# A helical minibinder against an opacity protein

The target is an opacity protein from Gammaproteobacteria, possibly a single domain of it. Its binding site joins a largely hydrophobic, helical N-terminal segment to the face of a β-sheet, with loops along the rim.

Target sequence: MLRWLPAVLLGWLVVPLASLYAYDDYDAIHSYVSGGLHHWSSEDSSAQGLKIRFGQQLNAFVGAEMHFAIGGEDPDTETSLDRLFGLYAKFILPLDSFSPYVKLGGTSASLSTAGESSSDFEMSYGLGAEFNITDRFFVDLEYMVYLETATLELEGFTLGIGYRLP

Starting binder, 86 residues: DEERRRTAQYVRILYFLASMFFFFYVFGPDNNEDDKKAKRAALRRALKLVEEILEILDNVEPDEDVEEMKEILREHREVFRELLAQ

A model of the two together, with the target as the first chain:
């Protein structure tokens, strides 16, 4: 069932990087990737895992992102994050080296407690900021509220490093 | 050169959009018949976008990188067609 997923994810890395499309630093419209440490929380449980983000800035103020996160188990509650996937619009205010943003979208996530899995999909929101290190590299601090349902509550804080593709 | 730059930006946006539809197909809700229809519609849109990108790349001056992109996109196309045939 998931044999096609690695091929599609690999395509994401190759298609944006082709030299035909290696244009100069066009700040307003660009693709980017980021990865980092993801501290998630669900009720009395919390743990750290990894989060990867793929983004497409459409103009100076609006972009879209896909998020993938996995991992981390809280040994006290035996709760783990099996997977997280999200699709978001990002609204960012580009100030010189500091760019605050908000995000709105939807998240599908699955958690397991003591071997019993629970999953949900819900509208999500978040905020954060990007801090430019260079024209291409940035540091990102992000807080997301992924799920607030009767079944699942899930939020996360991410400290990451991003790279703007040529 | 400027036309090639705009073409590259457009292709990147189309590919991101195709990826969004595909991952909605994979990870979106699947609780009822309406959800299933929405997921298959998203997959059809992802396929259409990949086909459009391949058409655009057929009209771009070929080089090694363009041919590599086309090969990957053909693989995506085959995967999406196979999933829609189920």
């Amino acid at each position: 069932m998931l044999r096609w997923l690695p091929a599609v994810l690999l395509g994401w890395l190759v298609v944006p990087l082709a030299s035909l499309y290696a244009y100069d630093d066009y700040d307003a419209i660009h693709s980017y990737v980021s990865g980092g440490l993801h501290h998630w929380s669900s009720e009395d449980s919390s743990a750290q895992g990894l989060k990867i983000r793929f983004g497409q800035q459409l103009n100076a103020f609006v972009g879209a992102e896909m998020h993938f996160a996995i991992g981390g188990e809280d040994p006290d509650t035996e709760t783990s994050l099996d997977r997280l996937f999200g699709l978001y619009a990002k609204f960012i205010l580009p100030l010189d080296s500091f760019s605050p943003y908000v995000k709105l979208g939807g998240t599908s996530a699955s958690l397991s407690t003591a071997g019993e899995s629970s999953s949900d999909f819900e509208m999500s929101y978040g905020l954060g900021a990007e801090f430019n290190i260079t024209d291409r590299f940035f540091v990102d601090l992000e807080y997301m509220v992924y799920l607030e349902t009767a079944t699942l509550e899930l939020e996360g804080f991410t400290l990451g490093i991003g790279y703007r593709l040529p | 050169d400027e036309e090639r730059r705009r073409t590259a930006q457009y292709v990147r946006i189309l590919y991101f959009l195709a990826s969004m539809f595909f991952f909605f197909y994979v990870f979106g809700p699947d609780n009822n018949e309406d959800d299933k229809k929405a997921k298959r519609a998203a997959l059809r849109r992802a396929l259409k976008l990949v086909e459009e990108i391949l058409e655009i790349l057929d009209n771009v001056e070929p080089d090694e990188d363009v041919e590599e992109m086309k090969e990957i996109l053909r693989e995506h196309r085959e995967v999406f067609r196979e999933l829609l045939a189920q």

All structures and outcomes here come from computed models of the interface, and none has been tested by experiment.

The binder's first helix lies along the site, setting Phe16, Met20, Phe23 and Phe27 against the sheet, while its third helix runs beside the target's helical segment. Each step mutates the current lead, meaning the best design so far. Residues belong to the binder unless identified as the target's.

## The first helix and its adjoining loop

The first step puts phenylalanine in place of Arg12 in the starting design, and the variant is predicted to be a far weaker binder. Arg12 rests against target Pro16 and hydrogen-bonds to the backbone of target Pro16 and Pro166. A phenyl ring cannot donate such bonds, which may explain the loss, although the variant has no reliable modelled position on the target. Arg12 stays.

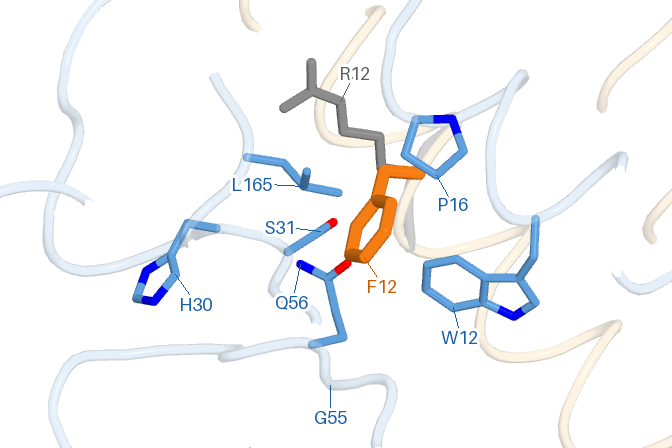
Phenylalanine in place of Arg12, laid onto the earlier design's pose, with the old side chain gray, the new one orange and target residues, including Pro16, Gln56 and Leu165, blue. Each close-up shows one of several predicted models, with close polar atoms joined by dashes; the text goes by what most predictions agree on, which may be fewer bonds.

Alanine in place of Phe23 brings a predicted gain in affinity. The ring lies among target Leu5, Val8, Leu9, Met66, Phe68 and Phe85, of which alanine reaches only the last. Phe27 gives up a backbone hydrogen bond to target Ser108, but Met20 now meets target Ala64, and Phe24 meets target Leu87. Less bulk may let the helix settle better against the sheet. This variant becomes the current lead.

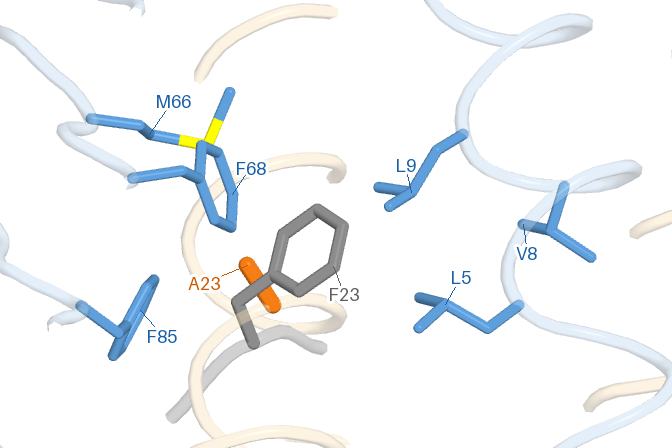
Alanine in place of Phe23, with target Leu5, Val8, Leu9, Met66, Phe68 and Phe85.

Once valine is in place of Phe27, affinity is expected to be far lower. Phe27 bridges target Leu5 in the helical segment and target Phe68 and Phe85 on the sheet. Short, β-branched valine may be unable to span that gap, but the modelled complex is too uncertain to show it. The mutation is dropped.

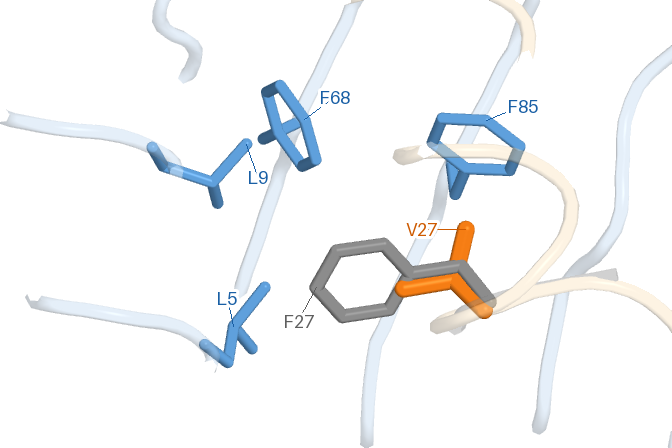
Valine in place of Phe27, laid onto the earlier design's pose, with target Leu5, Leu9, Phe68 and Phe85.

With histidine in place of Pro29, predicted affinity sinks far below that of the current lead. This proline sits in the loop after the first helix, against target Phe121. Proline both restrains a backbone and stacks well on aromatic rings, so either role could be missed. No dependable binding arrangement emerges for the variant, and Pro29 is kept.

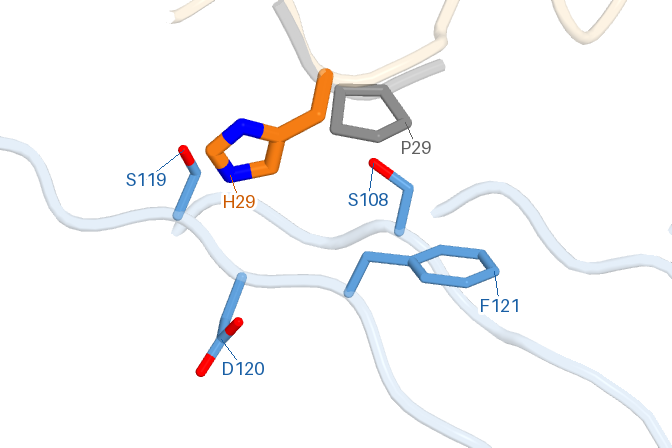
Histidine in place of Pro29, with target Ser108, Ser119, Asp120 and Phe121.

## The sheet contact and the third helix

Glutamate in place of Ile13, together with valine in place of Asp65, seems to hurt predicted binding badly. Ile13 fits against target Ile29, Gln56 and Leu58, whereas glutamate only grazes the leucine. Gln9 also loses target Ile29, and Met20 loses target Ala64, though Phe27 regains its backbone bond to target Ser108. In the third helix, either residue at position 65 just brushes target Ser19. A charge on a mostly nonpolar patch is a plausible cause, but the two mutations cannot be judged separately. Neither is kept.

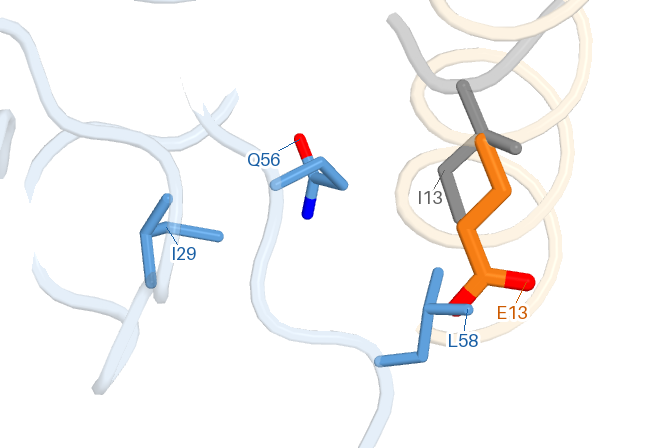
Glutamate in place of Ile13, with target Ile29, Gln56 and Leu58.

Between the current lead and a variant with leucine in place of Val66, the better predicted binder is the lead, by a wide margin. Val66, in the third helix, has no consistent contact with the target, and the variant cannot be placed reliably. The contacts do not explain this result; disturbed packing within the binder is one possibility.

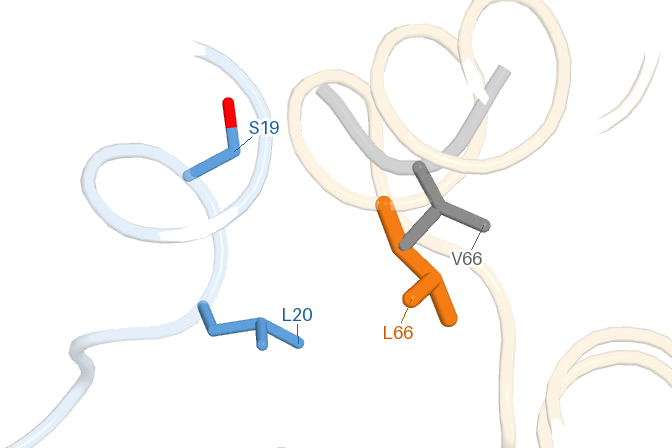
Leucine in place of Val66, with target Ser19 and Leu20.

## The faces of the first helix

The next variant carries lysine in place of Arg4 and histidine in place of Tyr15, and is predicted to be the stronger binder. Lys4 reaches target Tyr21, where arginine had no steady partner in the lead. Tyr15 hydrogen-bonds to the backbone of target Gly11 and Trp12. The smaller histidine bonds to both backbone and side chain of target Trp12 and lies against target Leu13 and Leu17. Arg5, Ala23 and Leu83 also gain contacts, with target Tyr23, Leu9 and Leu5 respectively. Both mutations are carried forward, and the credit belongs to the pair.

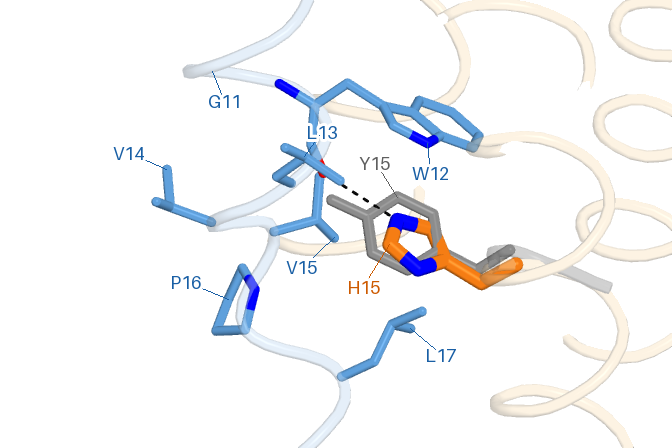
Histidine in place of Tyr15, with the target segment from Gly11 to Leu17.

Threonine in place of Ile13, with serine in place of Val26, gives a computed loss in affinity. Threonine only skims target Gln56 and Leu58, and serine lets go of target Leu5 and Pro6. The hydrogen bond from Ser19 to target Trp12 disappears, as does the packing of Ala23 and Phe27 against target Leu9. Both mutations trade nonpolar surface for a hydroxyl, so either could be responsible. The lead is unchanged.

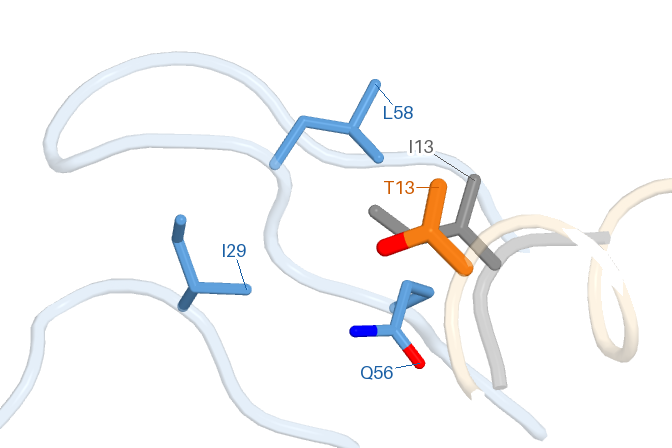
Threonine in place of Ile13, with target Ile29, Gln56 and Leu58.

Once glycine is in place of Phe21, affinity is predicted to be higher. Neither residue makes lasting contact with the target, and the only change elsewhere is that Ala23 parts from target Leu9. The contacts offer no explanation, and glycine ordinarily destabilizes a helix. Gly21 joins the current lead.

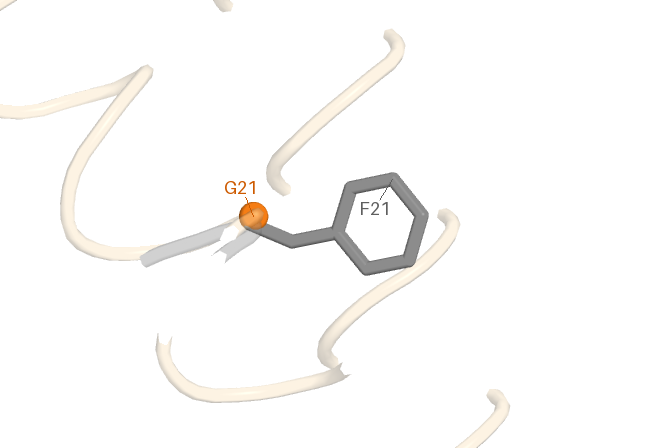
Glycine in place of Phe21, with no target residue near enough to be drawn.

With valine in place of Arg12, expected affinity falls far below the lead's. Here the arginine lies against target Leu20 and still bonds to the backbone of target Pro166. Like phenylalanine earlier, valine yields no trustworthy model of the complex. Together, the two steps suggest that this position needs reach and a hydrogen-bond donor. Arg12 remains.

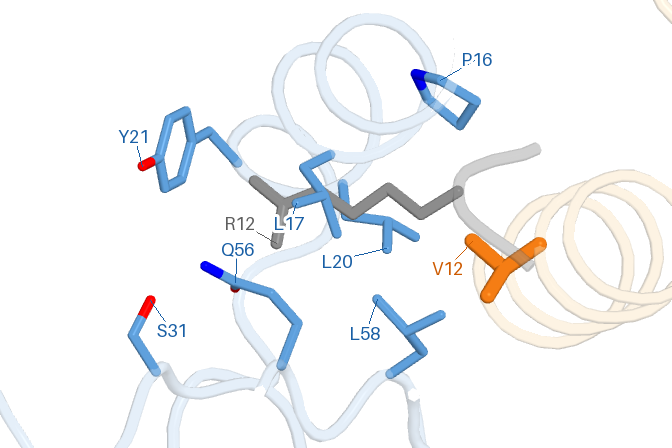
Valine in place of Arg12, with target Pro16, Leu17, Leu20, Tyr21 and Gln56.

## The sheet's aromatic patch

Valine in place of Ala23 appears to hurt modelled binding. It adds target Met66 and Phe68 to alanine's contact with target Phe85, but His15 loses its hydrogen bond to the side chain of target Trp12. The added bulk may shift the helix at a cost greater than the new packing repays. Alanine is retained.

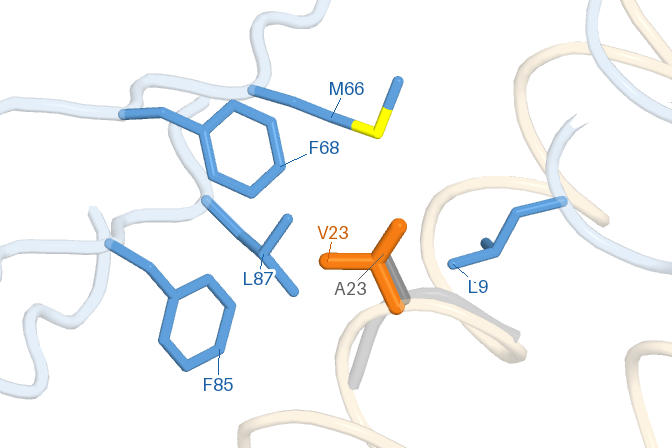
Valine in place of Ala23, with target Leu9, Met66, Phe68, Phe85 and Leu87.

Of the current lead and a variant with glutamine in place of Phe27, neither is clearly the better predicted binder. Glutamine keeps target Phe85, gives up target Leu9 and Phe68, and gains a backbone hydrogen bond with target Arg83. His15 loses a bond to target Trp12, and Phe22 leaves target Leu5. Longer than valine and better suited to a helix, glutamine may cover enough of the patch without a ring. The lead keeps Phe27.

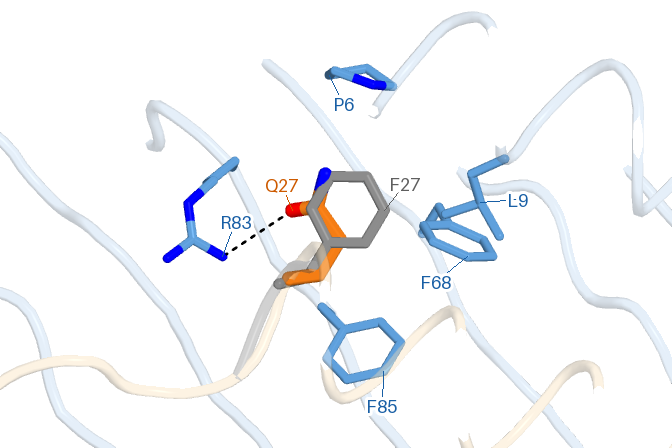
Glutamine in place of Phe27, with target Pro6, Leu9, Phe68, Arg83 and Phe85.

## Across the sheet and the helical segment

Built from the current lead, the variant with methionine in place of Ile13 is the weaker predicted binder. Both side chains touch target Ile29, Gln56 and Leu58, so the contacts alone do not account for the difference. Compact isoleucine may fit more snugly, or lose less freedom on binding, than flexible methionine. Ile13 stays.

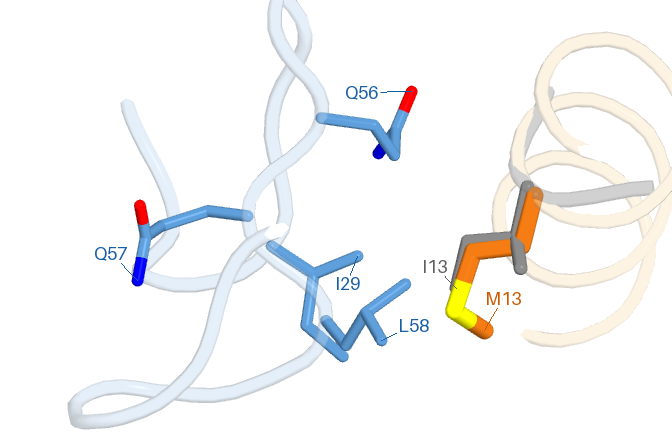
Methionine in place of Ile13, with target Ile29, Gln56, Gln57 and Leu58.

Leucine in place of Ile72 brings essentially no change in computed affinity. Either isomer reaches from the third helix to target Val15, suggesting that this nonpolar contact is indifferent to where the side chain branches. The mutation is not adopted.

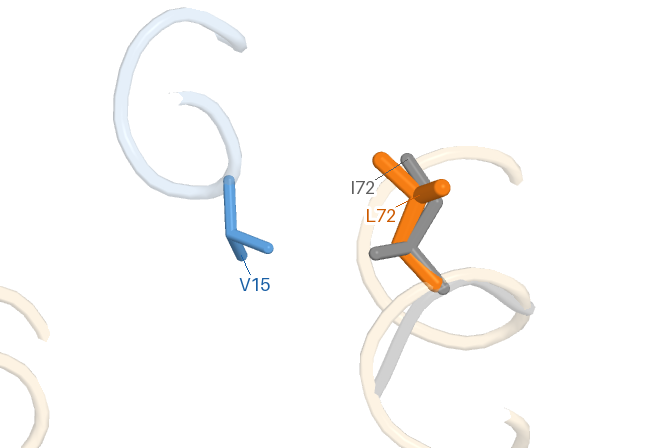
Leucine in place of Ile72, with target Val15.

Once asparagine is in place of His15, affinity is expected to be about the same. Asparagine still lies against target Trp12 but loses histidine's hydrogen bonds to it and its contacts with target Leu13 and Pro16. In the third helix, His76 gains target Val8, while Met69 loses target Leu20 and Leu73 loses target Trp12. The histidine's hydrogen bonds therefore seem dispensable, though the lead retains His15.

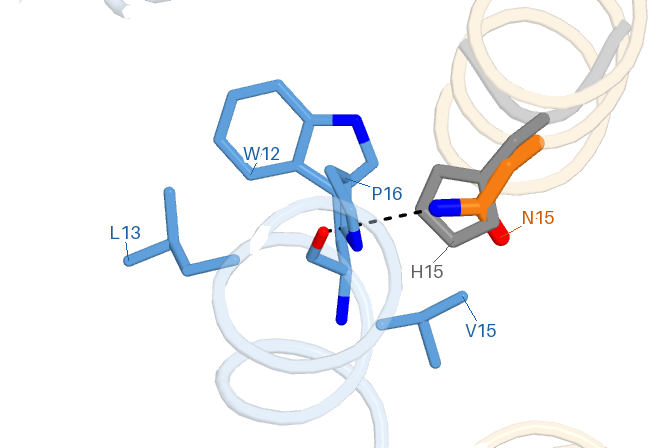
Asparagine in place of His15, with target Trp12, Leu13, Val15 and Pro16.

With phenylalanine back in place of Ala23, predicted affinity drops below the lead's. The ring touches target Leu9, Trp12, Met66, Phe68 and Phe85, and Phe27 recovers its backbone bond to target Ser108. However, Phe27 parts from target Leu9 and Phe68, and His15 loses a bond to target Trp12. As with valine, a larger residue here seems to gain contacts at its neighbours' expense. Ala23 stays.

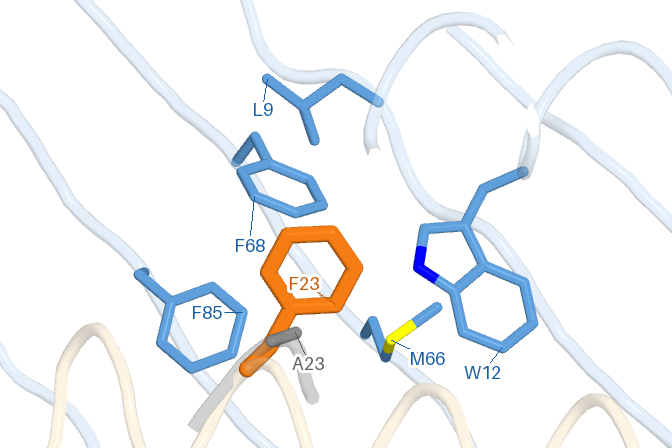
Phenylalanine in place of Ala23, with target Leu9, Trp12, Met66, Phe68 and Phe85.

## The interface as a whole

The best design has lysine in place of Arg4, histidine in place of Tyr15, glycine in place of Phe21 and alanine in place of Phe23. Its interface is modelled with confidence, and it is predicted to bind far better than the starting design.

Final sequence: DEEKRRTAQYVRILHFLASMGFAFYVFGPDNNEDDKKAKRAALRRALKLVEEILEILDNVEPDEDVEEMKEILREHREVFRELLAQ

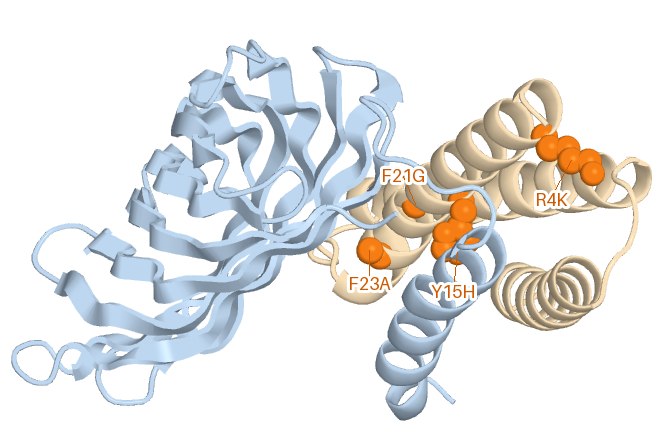
The whole final complex, with the target pale blue, the binder pale orange and the side chains that differ from the start as orange spheres.

The predictions favor an interface carried by the first helix, with a long hydrogen-bond donor, arginine, at position 12, a branched hydrophobe, isoleucine, at 13, and proline at 29 in the following loop. Phe16, Met20 and Phe24 cover the sheet, though no step tests them. Position 23 does best with small alanine, and position 27 accepts phenylalanine or glutamine. Against the target's helical segment, histidine or asparagine serves at 15, and isoleucine or leucine at 72. Away from direct contact, Gly21 and Val66 are preferred, for reasons that remain unclear.

The same predictions argue against nonpolar replacements for Arg12, methionine and probably polar residues at 13, added bulk at 23, valine at 27, histidine at 29 and leucine at 66. On the aromatic patch, they favor side chains that leave room for their neighbours, even at the cost of touching less of the target.